Q: The target is an NADH:ubiquinone oxidoreductase intermediate-associated protein 30 domain-containing protein from Rhodobacterales, possibly one domain of it.

Target sequence: MPVTLKSLLTIAMLLSATLSARGEPMLPETFSNHPETRWRVFTDTVMGGVSTGQLSFEREGATHFARLRGKVSTKNRGGFIQMQMKLDAPPEGARGVRIVMRGNDEDYFVHLRSRTMLLPWQYYQARFHATAGWTEVKLPFAAFTPSGGMLRAEPRAKDLKSIGVVAYGKEYDALIDVKEIGFY

Starting 64-residue minibinder: QKNYEKIEKKFGKNIVSYLKALKEEIEKAGDKGLIKLLKNDFKDYLRNKLGYSEDEIEEIMSLV

Co-folded model of the target and the binder:
Amino acid sequence: MPVTLKSLLTIAMLLSATLSARGEPMLPETFSNHPETRWRVFTDTVMGGVSTGQLSFEREGATHFARLRGKVSTKNRGGFIQMQMKLDAPPEGARGVRIVMRGNDEDYFVHLRSRTMLLPWQYYQARFHATAGWTEVKLPFAAFTPSGGMLRAEPRAKDLKSIGVVAYGKEYDALIDVKEIGFY
Amino acid sequence: QKNYEKIEKKFGKNIVSYLKALKEEIEKAGDKGLIKLLKNDFKDYLRNKLGYSEDEIEEIMSLV
């Protein structure tokens, strides 16, 4: 029997639902549909630093993206600019972070925080390099390092509560565009 | 209270906020081993991420 258009649409919906039920990665953030309600920007000024940072949501043709830009300063024990999103649900079954970005040929970091963390300064992080062209980077959870010895060696997908993109660690101009970020 | 004001002026309001969070977890812990881990985690953060000296860390930690 030939597959009808209704049957194809039903099968696609069921496949999407079953992948979600098996703990597939969260729907990737694509920065369409009011991303400003999900993402916040903050800097080391919360700790007395003087870094400046801006988060904007841009479009080039059909491509939506977030732009994180600013000046990272290590003055006053600072040195970071971050965009962060709370996760509605942990990405159960995920094996890592997937990000599609471009930048100014500098290094950046993904930060992950878990609901099992007792202290507000705790995180996992992984480094990546942002070249000028749109590039996909996959960061397996094994590539993340804990902020301190209290944490598990690597993050567990079921515990994750937030994901962030961070410009950090030296004096430099930050410029990174992110068109997709999520888990895989 | 007076000691928190000194720390805030010297090290910033977020260091005080972190000290209060640490103190709350220490009170919940009740276990000396966990208390030591909590304190060491904060000291490592101050040293390795914020670049404070050992004397500055000792001063900050004097409230816990």

How does this binder sit?

A: Its second and third helices cover a target loop, with binder Tyr18, Leu22, Phe42 and Tyr45 around target Trp121. Binder Glu56 forms a salt bridge with target Arg77. All structures and interface effects here are computed predictions, not measurements.

Q: What happens on changing binder Asn14 to Gly? The asparagine rests against target Val46 and Met47.

A: Predicted affinity is higher, and this becomes the parent sequence. Glycine only grazes those residues, while binder Ile15 and Tyr18 replace Leu50 against target Met47. Removing the side chain may let the helix settle closer.

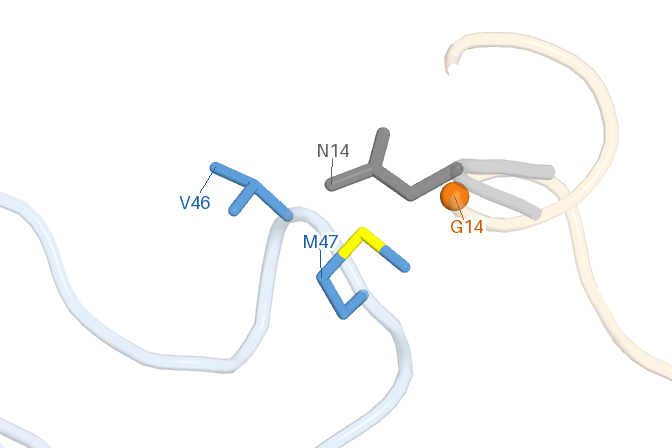
Asn14 to Gly beside target Val46 and Met47, with the old side chain gray, the new residue orange and target residues blue. Dashes in these pictures mark polar contacts in a single prediction; the description keeps to bonds found in a majority of the models.

Q: And Asp41 to Glu with Tyr52 to Gln? Asp41 hydrogen-bonds to target Trp121 and Gln122, and Tyr52 lies against target Arg77.

A: The calculation strongly disfavors the pair. Glu41 adds hydrogen bonds to the target backbone at Gly149 and Met150. Gln52 still meets target Arg77, but binder Gly51 loses its bond there. Either change could be responsible.

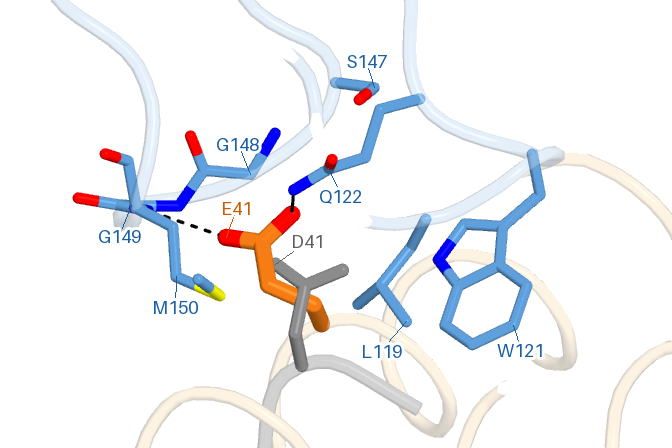
Asp41 to Glu near target Trp121, Gln122, Gly149 and Met150.

Q: What about Glu25 to Lys with Leu38 to Ala? Both original residues touch target Leu118 and Leu119, and Leu38 also reaches target Met150.

A: Predicted affinity is much lower. Of those target partners, Lys25 keeps only Leu118 and Ala38 only Met150, so poorer coverage of this hydrophobic patch is a likely cause.

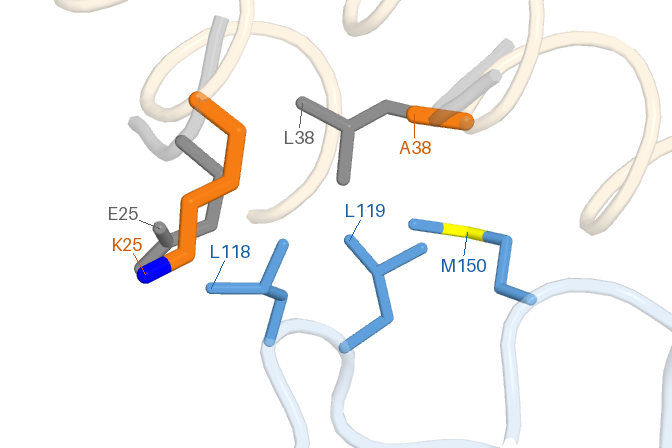
Leu38 to Ala and Glu25 to Lys beside target Leu118, Leu119 and Met150.

Q: Along that same target patch, how do Leu38 to Tyr and Asp41 to Leu fare?

A: They are computed to be highly unfavorable, and no reliable binding arrangement emerges. Crowding or lost hydrogen bonds might contribute, but there are no dependable contacts to check.

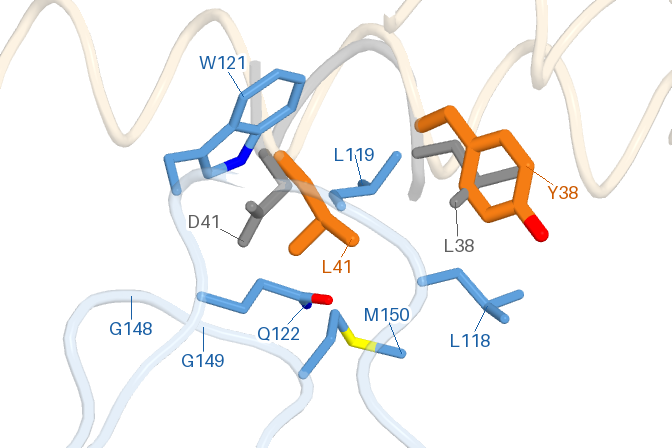
Asp41 to Leu and Leu38 to Tyr near target Leu119, Trp121 and Met150.

Q: And Gly14 to Ala, beside target Val46 and Met47, with Asp41 to Ala, where the aspartate bonds to target Trp121 and Gln122?

A: This design is also strongly disfavored, and its placement is uncertain. Alanine cannot make aspartate's side-chain hydrogen bonds, which may matter, though the two changes are not separated.

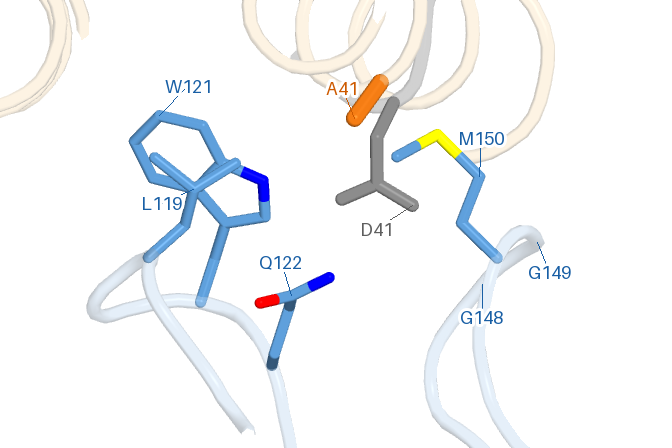
Asp41 to Ala near target Trp121 and Gln122.

Q: What of Asp44 to Glu with Lys49 to Gln? Asp44 has no consistent partner, and Lys49 only brushes target Tyr123, Ser147 and Tyr168.

A: The calculation favors them, and both enter the parent sequence. Glu44 hydrogen-bonds to the backbone of target Gly149, probably through its longer reach. Gln49 rests on target Tyr123 and hydrogen-bonds to it. Either or both may supply the gain.

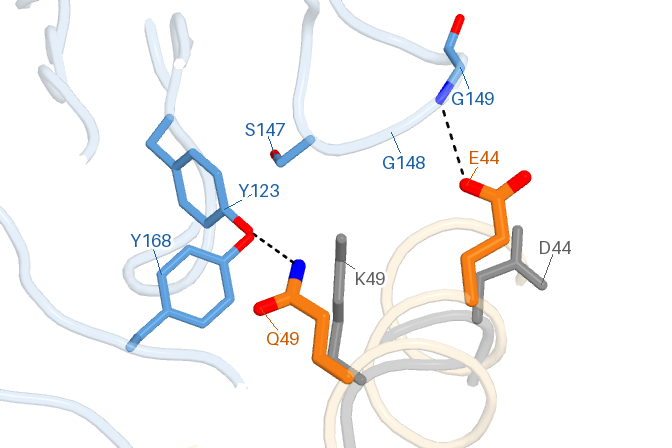
Lys49 to Gln and Asp44 to Glu near target Tyr123 and Gly149.

Q: How about Ala21 to Tyr with Leu37 to Val? Ala21 sits on target Pro120, and Leu37 skims target Met150.

A: Predicted affinity falls sharply. Tyr21 touches target Leu119 and Pro120, and Val37 meets target Met150, but binder Glu25 loses target Leu118. The ring may be too bulky for alanine's place, although the valine could also contribute.

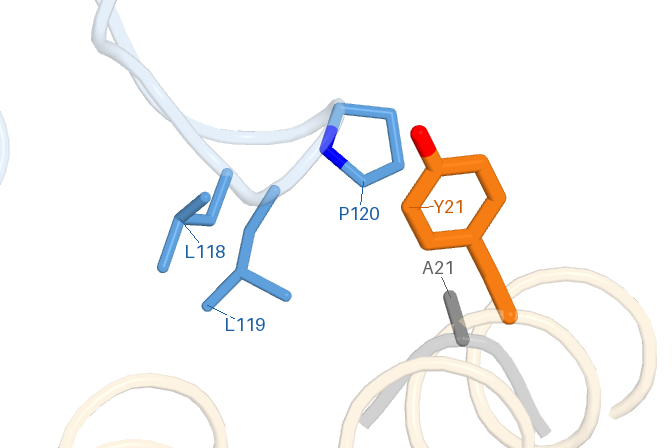
Ala21 to Tyr beside target Leu118, Leu119 and Pro120.

Q: What does Gln49 to Tyr do alone, given glutamine's hydrogen bond to target Tyr123?

A: It is computed to be very unfavorable. The ring contacts target Phe80, Tyr123 and Tyr168, but the hydrogen bond disappears, and binder Asp41 loses target Leu119. Aromatic packing apparently cannot replace the smaller amide's fit.

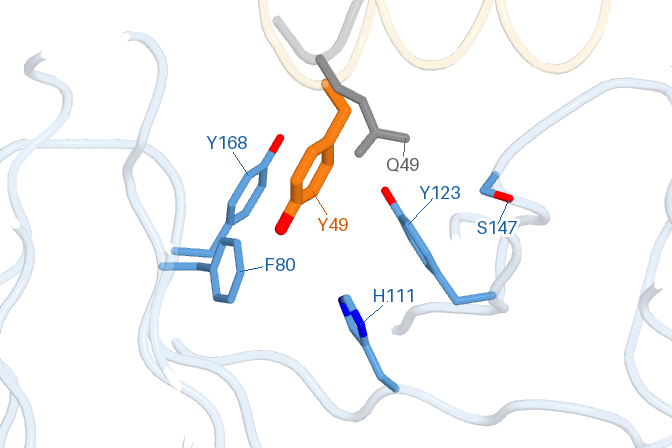
Gln49 to Tyr among target Phe80, Tyr123 and Tyr168.

Q: And Leu37 to Val with Asp41 to Val? Both original residues border target Met150, with Asp41 also bonding to the Trp121 loop.

A: The pair is heavily disfavored, leaving no trustworthy model of the complex. As before, a nonpolar residue at binder position 41 is suspect, but it has a companion change.

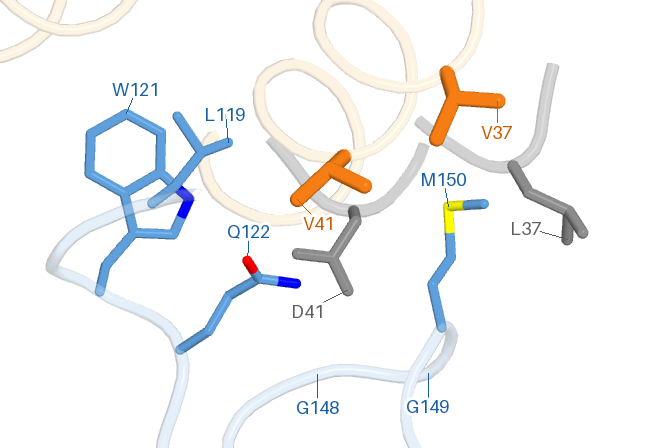
Asp41 to Val and Leu37 to Val near target Trp121, Gln122 and Met150.

Q: Binder Leu50 hydrogen-bonds through its backbone to target Arg77. What follows from Leu50 to Tyr?

A: Predicted affinity is lower. Tyrosine lies against target Met47 and Arg77 without that bond, while binder Gly14 gains a backbone bond to target Val46. These mixed shifts do not clearly explain the loss.

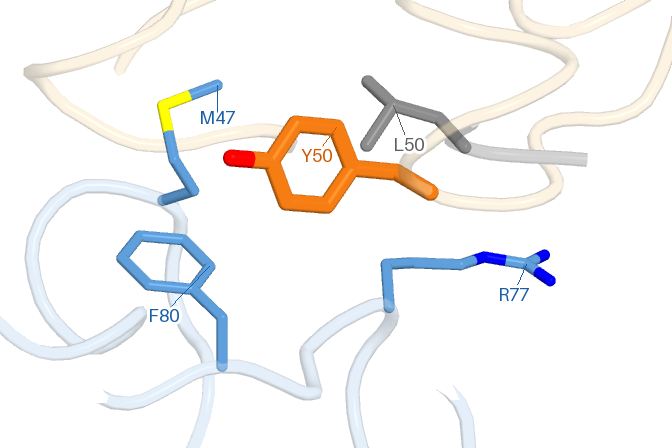
Leu50 to Tyr near target Met47, Arg77 and Phe80.

Q: And Leu50 to Gln with Tyr52 to Leu, both at positions touching target Arg77?

A: This pair is computed to be favorable and joins the parent sequence. Gln50 keeps the backbone bond and Leu52 the packing against target Arg77, while binder Gly51 loses its bond there. The contacts leave the gain unexplained.

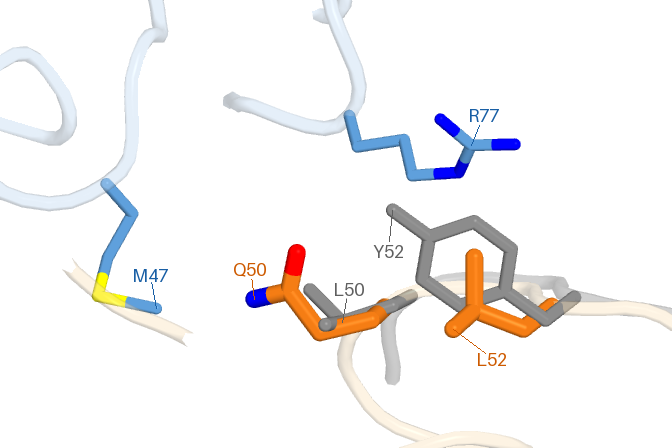
Leu50 to Gln and Tyr52 to Leu beside target Met47 and Arg77.

Q: What about Gly14 to Leu with Tyr45 to Met? Gly14 lightly touches target Val46 and Met47, and Tyr45 leans on target Trp121.

A: The calculation disfavors the design. Leu14 packs against both target neighbors and Met45 retains target Trp121, but binder Tyr18 loses target Met47. Added bulk may displace the helix, or methionine may suit tryptophan less well than a ring does.

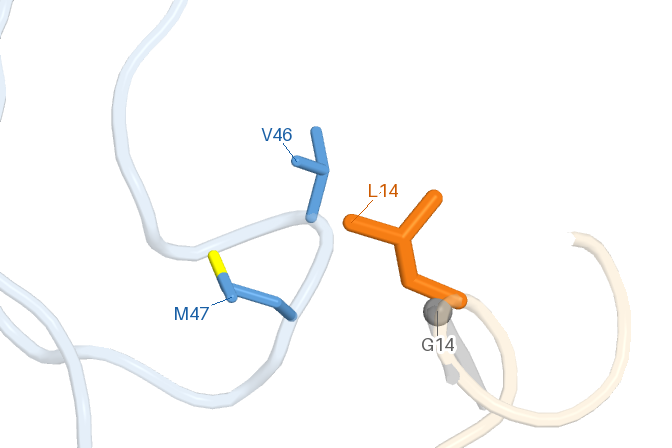
Gly14 to Leu beside target Val46 and Met47.

Q: How do Leu38 to Phe and Gln50 to Ser fare? Leu38 covers target Leu118, Leu119 and Met150, and Gln50 bonds to target Arg77.

A: Predicted affinity is far lower. Both positions keep their partners, but binder Asp41 and Gln49 lose packing against target Gln122 and Tyr123, respectively. The larger ring may disturb the fit, though serine's part is unresolved.

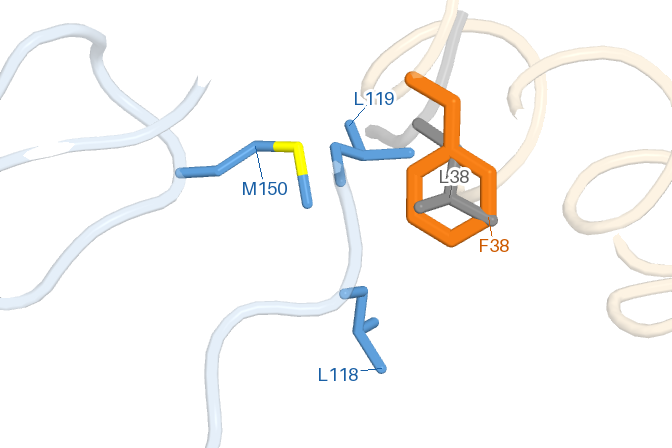
Leu38 to Phe beside target Leu118, Leu119 and Met150.

Q: And Leu37 to Ile, at the edge of target Met150, with Gln50 to Met, where the backbone bonds to target Arg77?

A: Together they are strongly disfavored by the calculation. Each adds packing against its partner, while binder Asp41 loses packing against target Gln122. That hardly explains so large a drop.

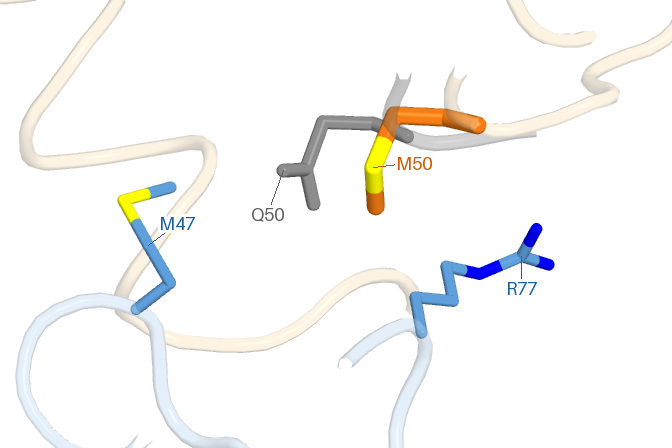
Gln50 to Met near target Met47 and Arg77.

Q: What does Asp41 to Glu do alone? Here the aspartate touches target Leu119 and Met150 and bonds to target Trp121 and Gln122.

A: Predicted affinity is essentially unchanged, so the parent sequence keeps aspartate. Glutamate retains the bond to target Gln122 and trades the Trp121 bond for bonds to the target backbone at Gly149 and Met150. This suggests that Tyr52 to Gln hurts the earlier pair, although the parent sequence differs.

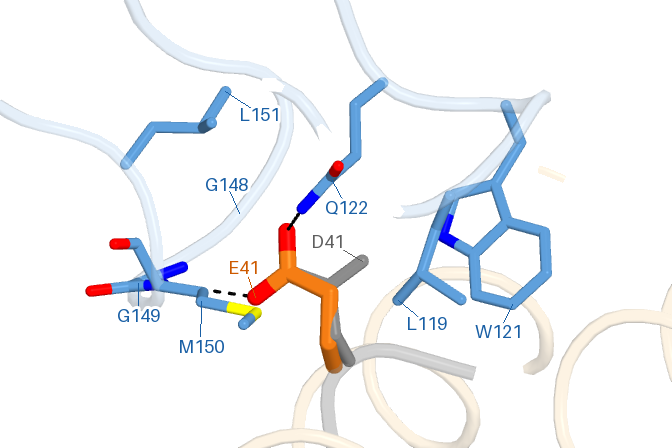
Asp41 to Glu among target Trp121, Gln122, Gly149 and Met150.

Q: Starting from those same aspartate contacts, what about Asp41 to Ser?

A: It is computed to be unfavorable. Serine bonds to target Trp121 and touches target Met150, but seems too short to hold target Gln122 and Leu119 as well.

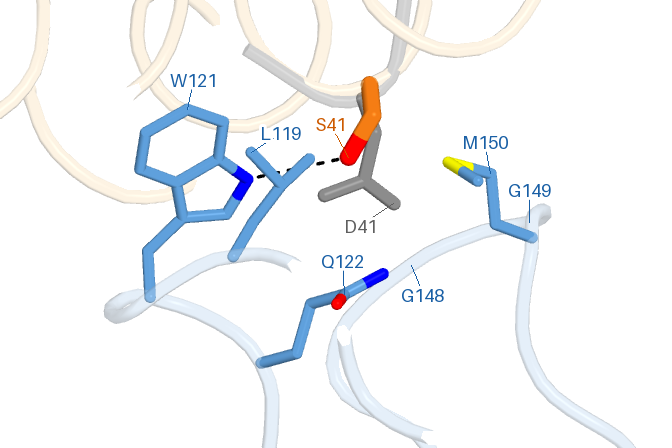
Asp41 to Ser near target Trp121, Gln122 and Met150.

Q: And Asp41 to Met, at that same hydrogen-bonding site?

A: The calculation strongly disfavors it and cannot place the binder reliably. This isolated change supports the inference that the position needs a polar hydrogen-bonding group.

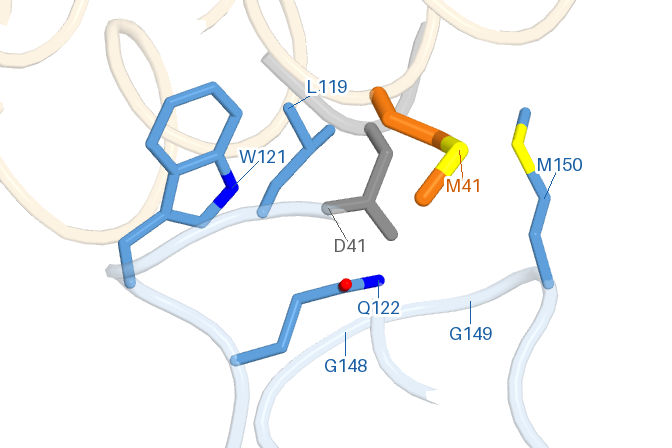
Asp41 to Met near target Trp121, Gln122 and Met150.

Q: Which design comes out best overall?

A: The one combining Asn14 to Gly, Asp44 to Glu, Lys49 to Gln, Leu50 to Gln and Tyr52 to Leu. Its predicted affinity is much higher than the starting design's, and its interface is confidently modelled.

Its sequence: QKNYEKIEKKFGKGIVSYLKALKEEIEKAGDKGLIKLLKNDFKEYLRNQQGLSEDEIEEIMSLV

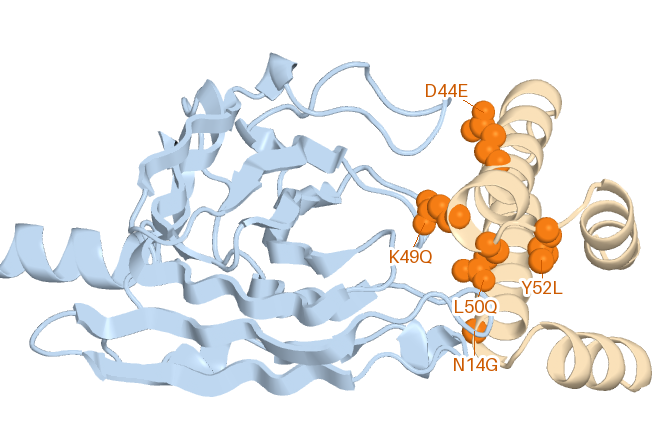
The final complex, with the target pale blue, the binder pale orange and changed side chains as orange spheres.

Q: What does this target want from a binder?

A: The predictions favor hydrophobic coverage of the target's Leu118 to Trp121 loop and Met150, around a polar anchor. That anchor is binder Asp41, with glutamate about equal. Binder aromatics at 18, 42 and 45 surround target Trp121, while small Ala21, Glu25 and medium-sized Leu38 cover the adjoining surface.

At the binder's edges, the predictions favor glycine at 14, Glu44 with Gln49 facing target Gly149 and Tyr123, and Gln50 with Leu52 beside target Arg77, where binder Glu56 keeps its salt bridge.

They disfavor serine or nonpolar side chains at binder position 41 and tyrosine at 49 or 50. Enlarging 14 or 21, or resizing 38, also looks risky, though that evidence comes from paired changes. Extra contact alone does not ensure higher predicted affinity.